The binder covered a helical surface on the lysozyme inhibitor LprI-like N-terminal domain-containing protein from Rhodanobacteraceae, where aromatic and aliphatic side chains lay among acidic residues and arginines. All structures and binding effects described here were computed, not measured.

The target sequence: MKSICAVVIGMAWLTQSVGALAGDADQGVRRGAPKGVSESFFACTDRAGGDIVGLGNCSTAEKKVQDARLNKAYSALMSKLDSQGKDHLRAAERAWIEFNARSVDTELDVRSEEKTANIDASINEIYRYAERANTLEGLLSVVGD

The starting minibinder: MIPITAEMLNKFFAQVDGAKNKEELEKVLKEIEEILKNSSSDNEFIREMLKELKEEVEDKLKQ

Structure prediction before any mutation:
């Protein structure tokens, strides 16, 4: 698979697995995004361009959206689980919170010399929140069947 | 005000697990209550997990 024009066009249609090559937030924002990230976030980052303050504002708003989305999916799923299922889900999400925090730490270590390190890590954290919400929503869609 | 962080949550989890008696649990409960009262509303999911820990401690203190 060729990486330049085909990757840009093909990424819209083919795969989420080729994400390792994005070097900064501006070039990879749409390509790296999982399902469920708001179109308003992408519009916001398009308007901000390279303005780190503007990107920070976009990220703050979208973090609230995905945080609330995750919390809603968690609460809905909890309401449908028996006692043991609740215990398992609670333990899983506590582990996920730790995983997410250590993932931020690692990304900041990798990007330690970049001017955009904090904004890139923030965007990727938002994407992890969206991915987790997607997973819980998926479980919610099949619980009690 | 600052948001509730994953580090704060992990600290409280460890304190609850390590508590040896009701006096230690009551101290941890008080600290959790102060954080929930004095922190921003950001990080809603982490805040929810801390609220659940608070309820767990309250149940332990009741018997």
């Amino acid at each position: 698979m060729k990486s330049i024009c085909a990757v840009v066009i093909g990424m819209a249609w083919l795969t989420q697995s080729v994400g390792a090559l994005a070097g900064d937030a501006d070039q990879g924002v749409r390509r790296g995004a999982p399902k469920g990230v708001s179109e308003s976030f992408f519009a916001c980052t398009d308007r901000a361009g390279g303005d780190i303050v503007g990107l920070g504002n976009c990220s703050t708003a979208e973090k609230k959206v995905q945080d609330a989305r995750l919390n809603k999916a968690y609460s809905a799923l909890m309401s449908k689980l028996d006692s043991q299922g609740k215990d398992h889900l609670r333990a899983a999400e506590r582990a996920w919170i730790e995983f997410n925090a250590r993932s931020v730490d690692t990304e900041l270590d990798v990007r330690s010399e970049e001017k955009t390190a904090n904004i890139d890590a923030s965007i990727n954290e938002i994407y992890r929140y969206a991915e987790r919400a997607n997973t819980l929503e998926g479980l919610l869609s099949v619980v009690g069947d | 005000m600052i948001p509730i962080t994953a580090e704060m949550l992990n600290k409280f989890f460890a304190q609850v697990d390590g508590a040896k008696n009701k006096e230690e649990l009551e101290k941890v409960l008080k600290e959790i209550e102060e954080i929930l009262k004095n922190s921003s509303s950001d990080n809603e999911f982490i805040r929810e997990m801390l609220k659940e820990l608070k309820e767990e401690v309250e149940d332990k203190l009741k018997q």

The binder had 63 residues; here, every residue numbered above 63 belongs to the target and the rest to the binder. Its third helix set Phe45 against Leu70, Asn71, Tyr74, Glu93, Trp96 and Ile97, with Met49 and Glu52 following along the same face. Its first helix lay along the target from Arg94 to Arg102. Each trial was compared with the parent, the best design up to that point.

The first trial combined E52D and L53V in the third helix. Glu52 had packed against Tyr74, hydrogen-bonded to it and formed a salt bridge with Arg90, while Leu53 had no lasting target contact. Binding was predicted to be strongly disfavoured. Asp52 kept the hydrogen bond but lost the salt bridge, suggesting it was too short, although Val53 may have contributed.

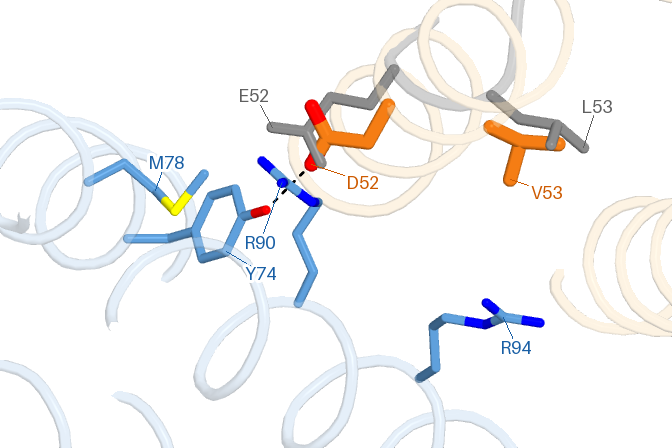
E52D and L53V near Tyr74 and Arg90, with old side chains gray, new ones orange and target residues blue. Throughout, dashed lines are the polar contacts of just the one model drawn; the text counts only contacts that most of the models share.

E52L alone replaced the carboxylate that linked Tyr74 and Arg90 with hydrocarbon. The variant likely ranked far below the parent as a binder. It could not be placed reliably on the target, plausibly because leucine can make neither polar interaction.

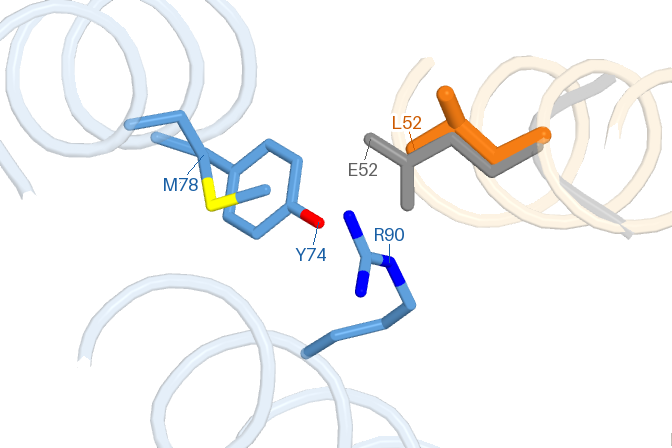
E52L laid onto the parent's pose, beside Tyr74, Met78 and Arg90.

E48F and M49F put two rings on the third helix, where Glu48 had touched Tyr74, and Met49 had touched Tyr74, Arg90, Glu93, Arg94 and Ile97. The pair rendered predicted binding much weaker. No dependable bound arrangement emerged; crowding was a possible cause, but neither ring could be singled out.

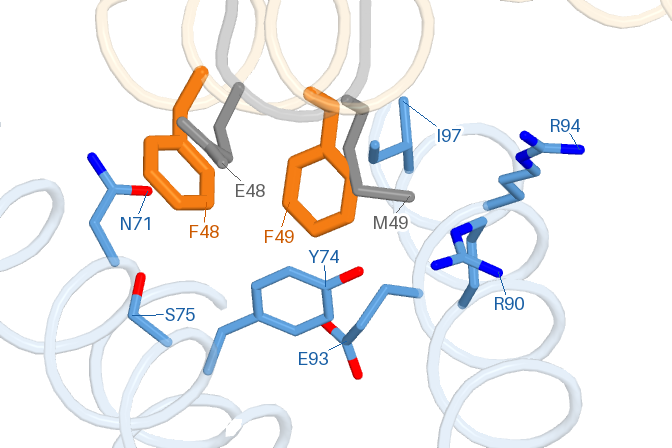
E48F and M49F near Tyr74, Glu93 and Ile97.

E44A trimmed a residue at the start of the third helix whose backbone hydrogen-bonded to Asp67. In the model, the variant underperformed the parent. Ala44 kept that bond and touched Asn71, while neighbouring Asn43 lost its own backbone bond to Asp67. These small changes did not clearly explain the result.

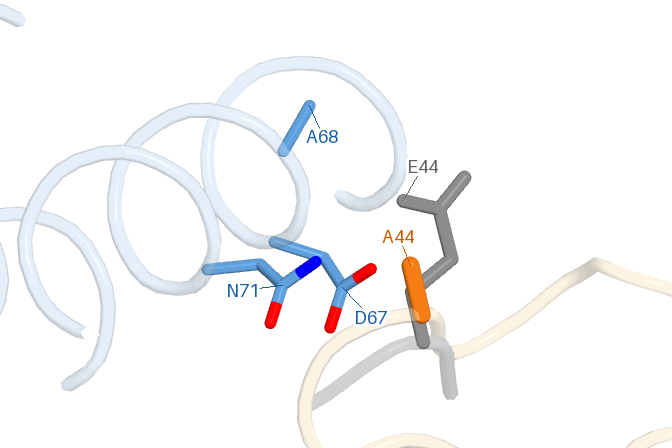
E44A beside Asp67, Ala68 and Asn71.

F13W enlarged a ring on the first helix that had rested against Arg94. Interaction was predicted to be favoured, and this variant became the parent. Trp13 reached Ile97 as well as Arg94, so the broader indole probably buried enough extra surface to outweigh the loss of Asn10's hydrogen bond to Glu98.

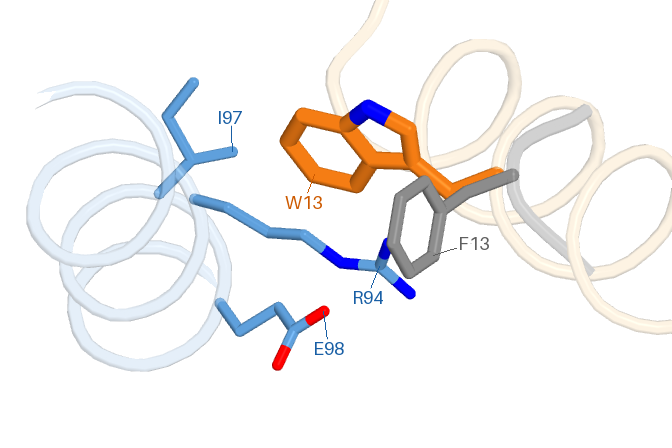
F13W beside Arg94, Ile97 and Glu98.

Next came E44D with F45L. In this parent Glu44 touched Ala68 and Asn71, while Phe45 occupied its site between Leu70, Tyr74 and Trp96. The variant was expected to rank far below the parent. Leu45 lacked the ring's contacts with Asn71 and Glu93, and Asp44 lay close to the similarly charged Asp67. Poorer filling and repulsion may both have mattered.

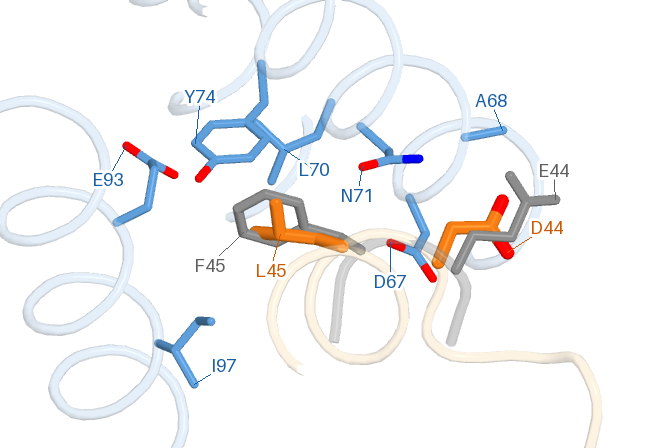
E44D and F45L near Asp67, Leu70, Tyr74 and Glu93.

N10E and E48T changed both contacting helices. Asn10 had only grazed Glu98 and Arg102, and Glu48 had leaned on Tyr74. Together they strengthened predicted binding, and both were carried forward. Glu10 formed a salt bridge with Arg102 despite the nearby Glu98, and Thr48 hydrogen-bonded to Asn71 while still touching Tyr74. Trp13 also gained contact with Glu98, and Ile46 with Ile97. Either substitution could have supplied the benefit.

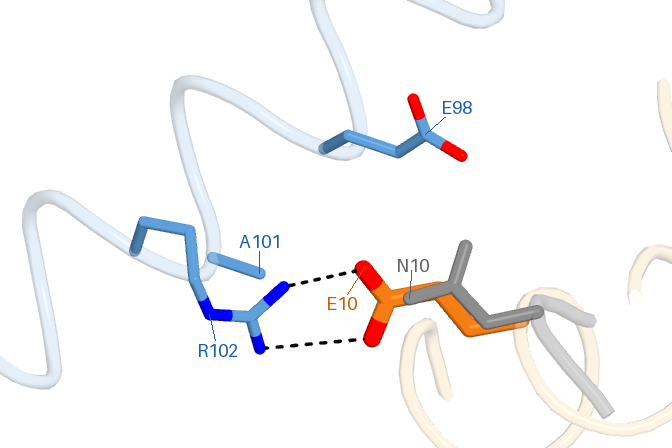
N10E beside Glu98, Ala101 and Arg102.

E44M and F45Y removed the charge next to Asp67 and added a hydroxyl to the ring that contacted Trp96 and Glu93. The modelled variant roughly matched the parent, which was retained. Tyr45 preserved the ring's contacts and hydrogen-bonded to Glu93, while Met44 packed much as glutamate had. The new bond may only have repaid the cost of stripping water from the hydroxyl.

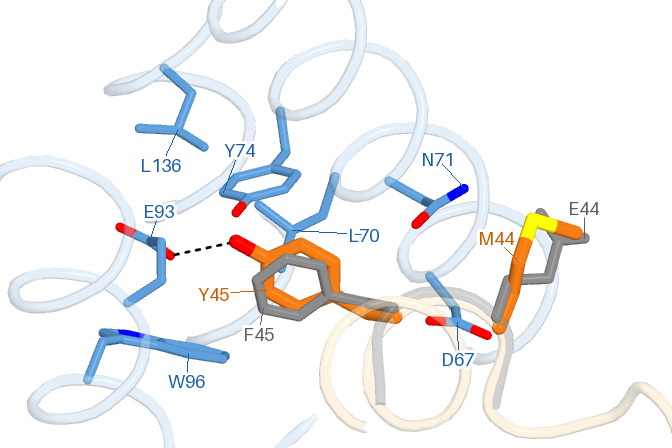
E44M and F45Y near Asp67, Glu93 and Trp96.

A6L enlarged a first-helix residue that brushed Ile97, and E52K reversed the charge paired with Arg90. Binding was computed to be heavily disfavoured, with no trustworthy placement on the target. Repulsion between Lys52 and Arg90 was a likely cause, though the effect of Leu6 was not isolated.

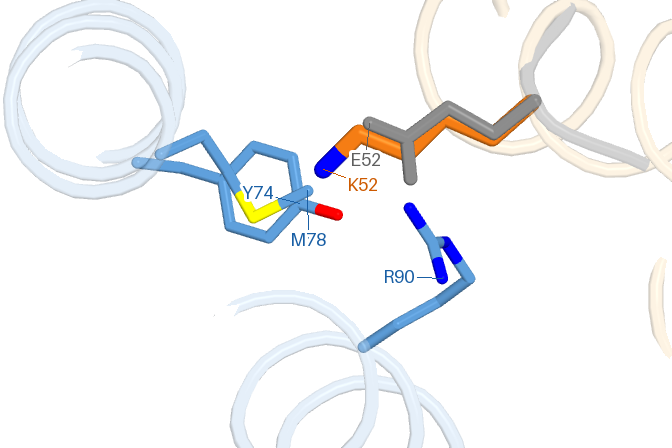
E52K laid onto the parent's pose, near Tyr74 and Arg90.

E10K and T48S altered the glutamate paired with Arg102 and the threonine touching Asn71 and Tyr74. This binder likely ranked far below the parent. Lys10 paired with Glu98 but sat near the positive Arg102. Ser48 kept the Asn71 bond without packing against Tyr74, and Met49 lost Ile97. Both the charge reversal and the missing methyl group were plausible costs.

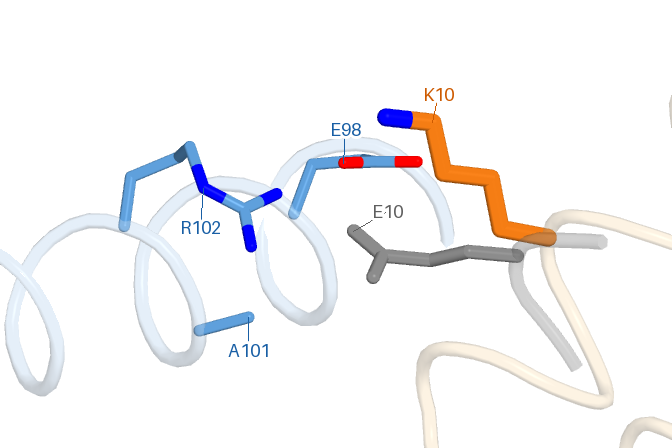
E10K beside Glu98 and Arg102.

L9V shortened a first-helix residue in marginal contact with Ile97, while E52D shortened the partner of Tyr74 and Arg90. They rendered the binder much less potent in the prediction. Val9 packed against Ile97, but Asp52 retained only the Tyr74 hydrogen bond. Both trials with aspartate here had now lost the salt bridge, which pointed to a need for glutamate's reach.

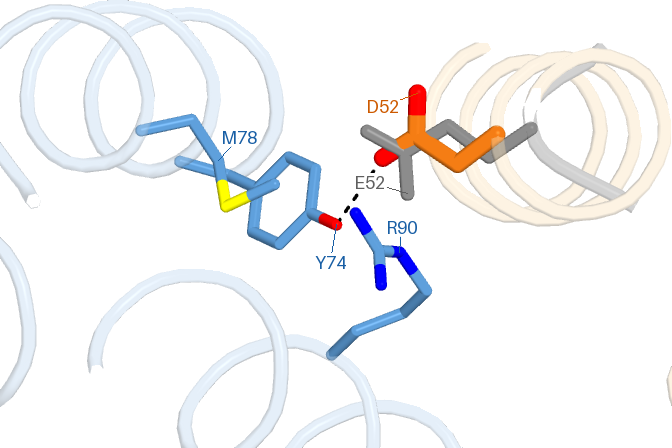
E52D beside Tyr74, Met78 and Arg90.

D17Y and E52Q replaced two acids, Asp17 on the first helix paired with Arg94, and Glu52 paired with Arg90. The variant was predicted to underperform the parent. Tyr17 found no stable contact, and Glu10 and Trp13 lost contacts too. Gln52 hydrogen-bonded to both Tyr74 and Arg90, perhaps explaining why the drop was milder than with other changes at this position.

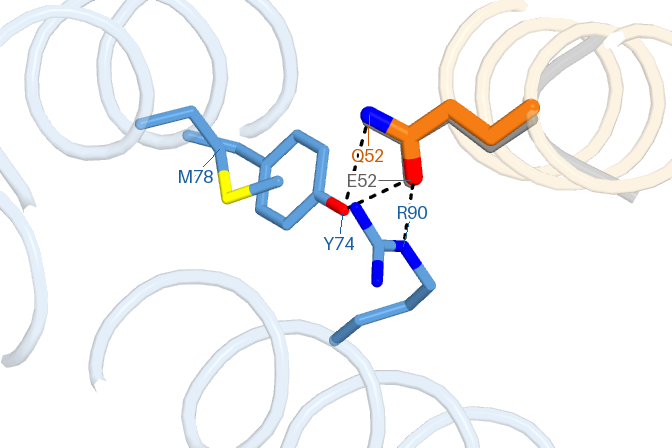
E52Q beside Tyr74, Met78 and Arg90.

L9I and W13H changed the leucine skimming Ile97 and the indole lying across Arg94, Ile97 and Glu98. Modelled interaction was disfavoured. Ile9 made no persistent contact, and His13 engaged only Arg94, albeit with a hydrogen bond. The salt bridges from Glu10 and Asp17 also disappeared, suggesting a less well seated first helix.

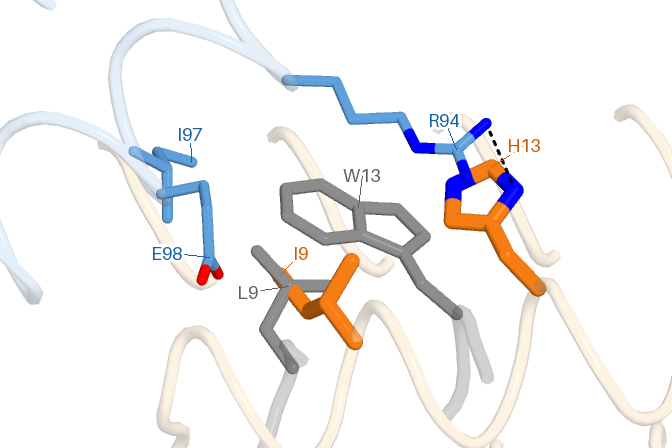
L9I and W13H near Arg94, Ile97 and Glu98.

D17G removed the side chain paired with Arg94, and E44P put proline where the backbone bonded to Asp67. The binder likely ranked below the parent. Both interactions were lost, although Asp42 gained a salt bridge to the target's Lys64. Proline has no amide hydrogen to donate, and glycine tends to destabilize helices, so either could have been responsible.

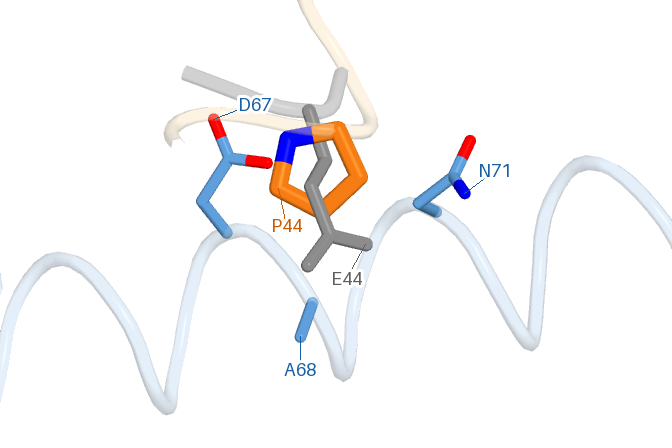
E44P beside Asp67, Ala68 and Asn71.

W13D exchanged the ring covering Arg94, Ile97 and Glu98 for a small acid. It weakened predicted binding. Asp13 formed a salt bridge with Arg94, but Asp17 lost its own, so the binder apparently gave up packing merely to change the arginine's partner.

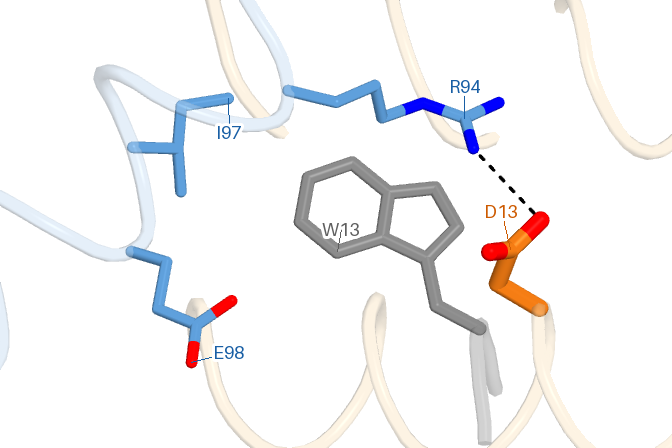
W13D beside Arg94, Ile97 and Glu98.

F45V placed a small branched residue where the ring had reached from Leu70 to Trp96. With it, the modelled binder fell short of the parent. Val45 kept the backbone bond to Asp67 but packed against only Leu70 and Asn71, probably leaving the site underfilled. Trp13 also lost Ile97 and Glu98.

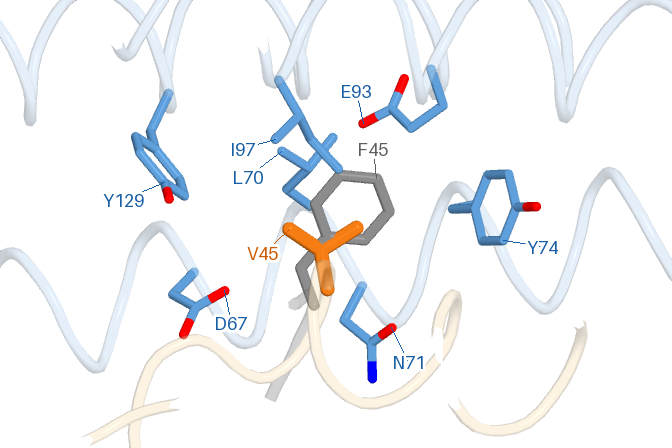
F45V near Leu70, Asn71, Tyr74 and Ile97.

L9Y enlarged the residue at the edge of Ile97, while E44D shortened the one contacting Asp67, Ala68 and Asn71. Binding was expected to be strongly disfavoured. Tyr9 packed against Arg94 and Ile97, possibly at the expense of Trp13 and Ile46, which both lost Ile97. Asp44 lost the backbone bond to Asp67 yet remained near its charge, a second possible penalty.

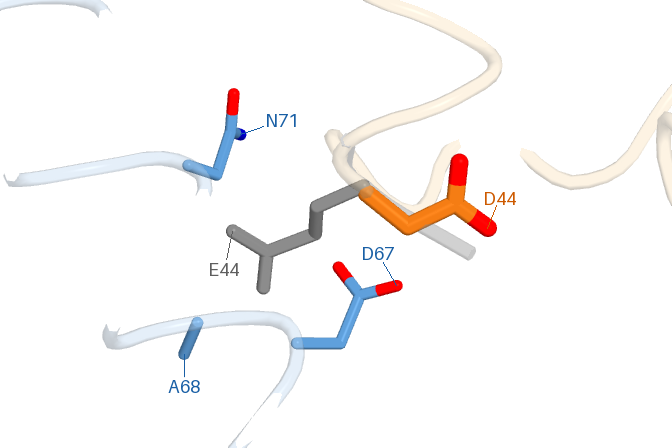
E44D beside Asp67, Ala68 and Asn71.

M49Q introduced an amide where methionine touched Tyr74, Glu93 and Ile97. The variant likely ranked alongside the parent and was not carried forward. Gln49 still packed against Tyr74 and Ile97, suggesting that a flexible chain of similar length sufficed.

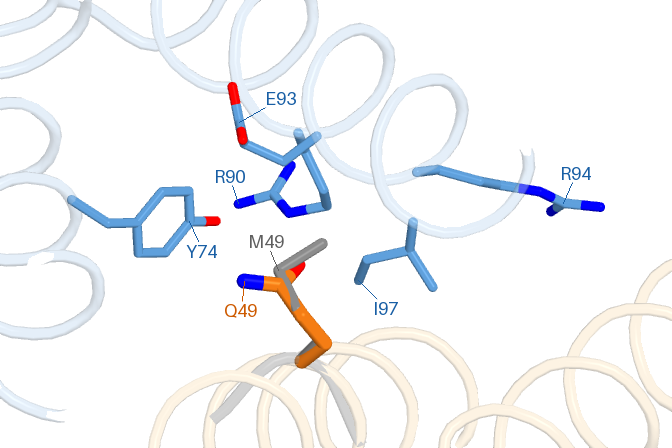
M49Q near Tyr74, Glu93 and Ile97.

E44R reversed the charge beside Asp67, on a residue that also touched Ala68 and Asn71. It left predicted binding about the same, and the parent stayed. Arg44 kept the backbone bond and the Asn71 contact, so the sign of the charge seemed to matter little here.

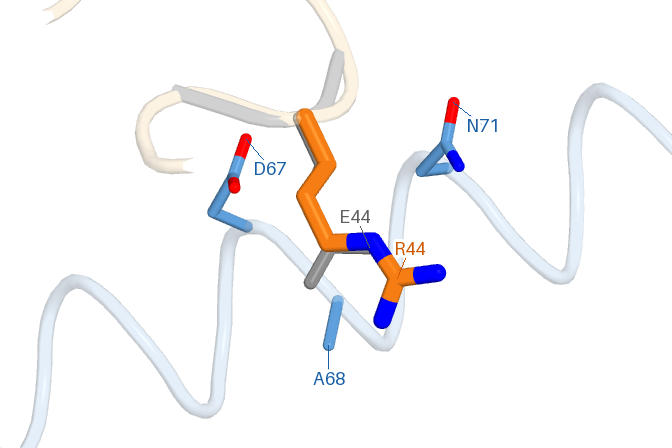
E44R beside Asp67, Ala68 and Asn71.

The best design overall carried N10E, F13W and E48T. It was predicted to bind far better than the start, with a confidently modelled interface.

Its sequence: MIPITAEMLEKFWAQVDGAKNKEELEKVLKEIEEILKNSSSDNEFIRTMLKELKEEVEDKLKQ

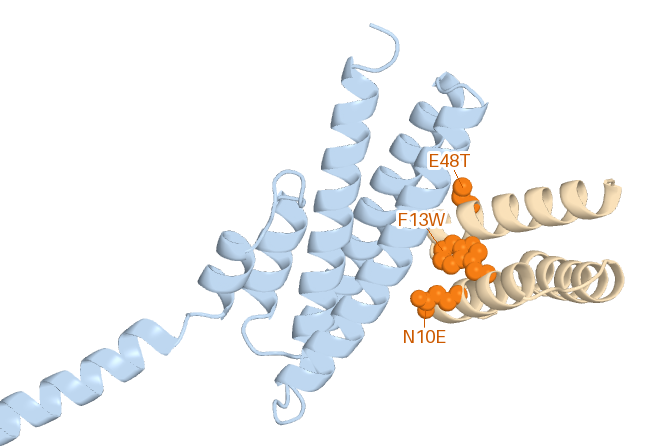
The final complex, with the target pale blue, the binder pale orange and the side chains from N10E, F13W and E48T as orange spheres.

On the binder's third helix, the predictions favoured an aromatic ring at position 45, against the target's Leu70, Tyr74, Trp96 and Ile97, and glutamate at 52, with the length and charge to engage both Tyr74 and Arg90. Position 49 accepted methionine or glutamine. Position 44 did best with a long side chain and an intact backbone bond to Asp67. On the first helix, they favoured tryptophan at 13 across Arg94 and Ile97, probably supported by aspartate at 17. Glutamate at 10, facing Arg102, and threonine at 48, between Asn71 and Tyr74, were favoured as a pair.

The predictions argued against replacing Glu52, shrinking the rings at 13 or 45, or putting alanine at 44. With less certainty, because they came in paired substitutions, they also discouraged aspartate or proline at 44, lysine at 10, and bulky rings at 9, 48 and 49.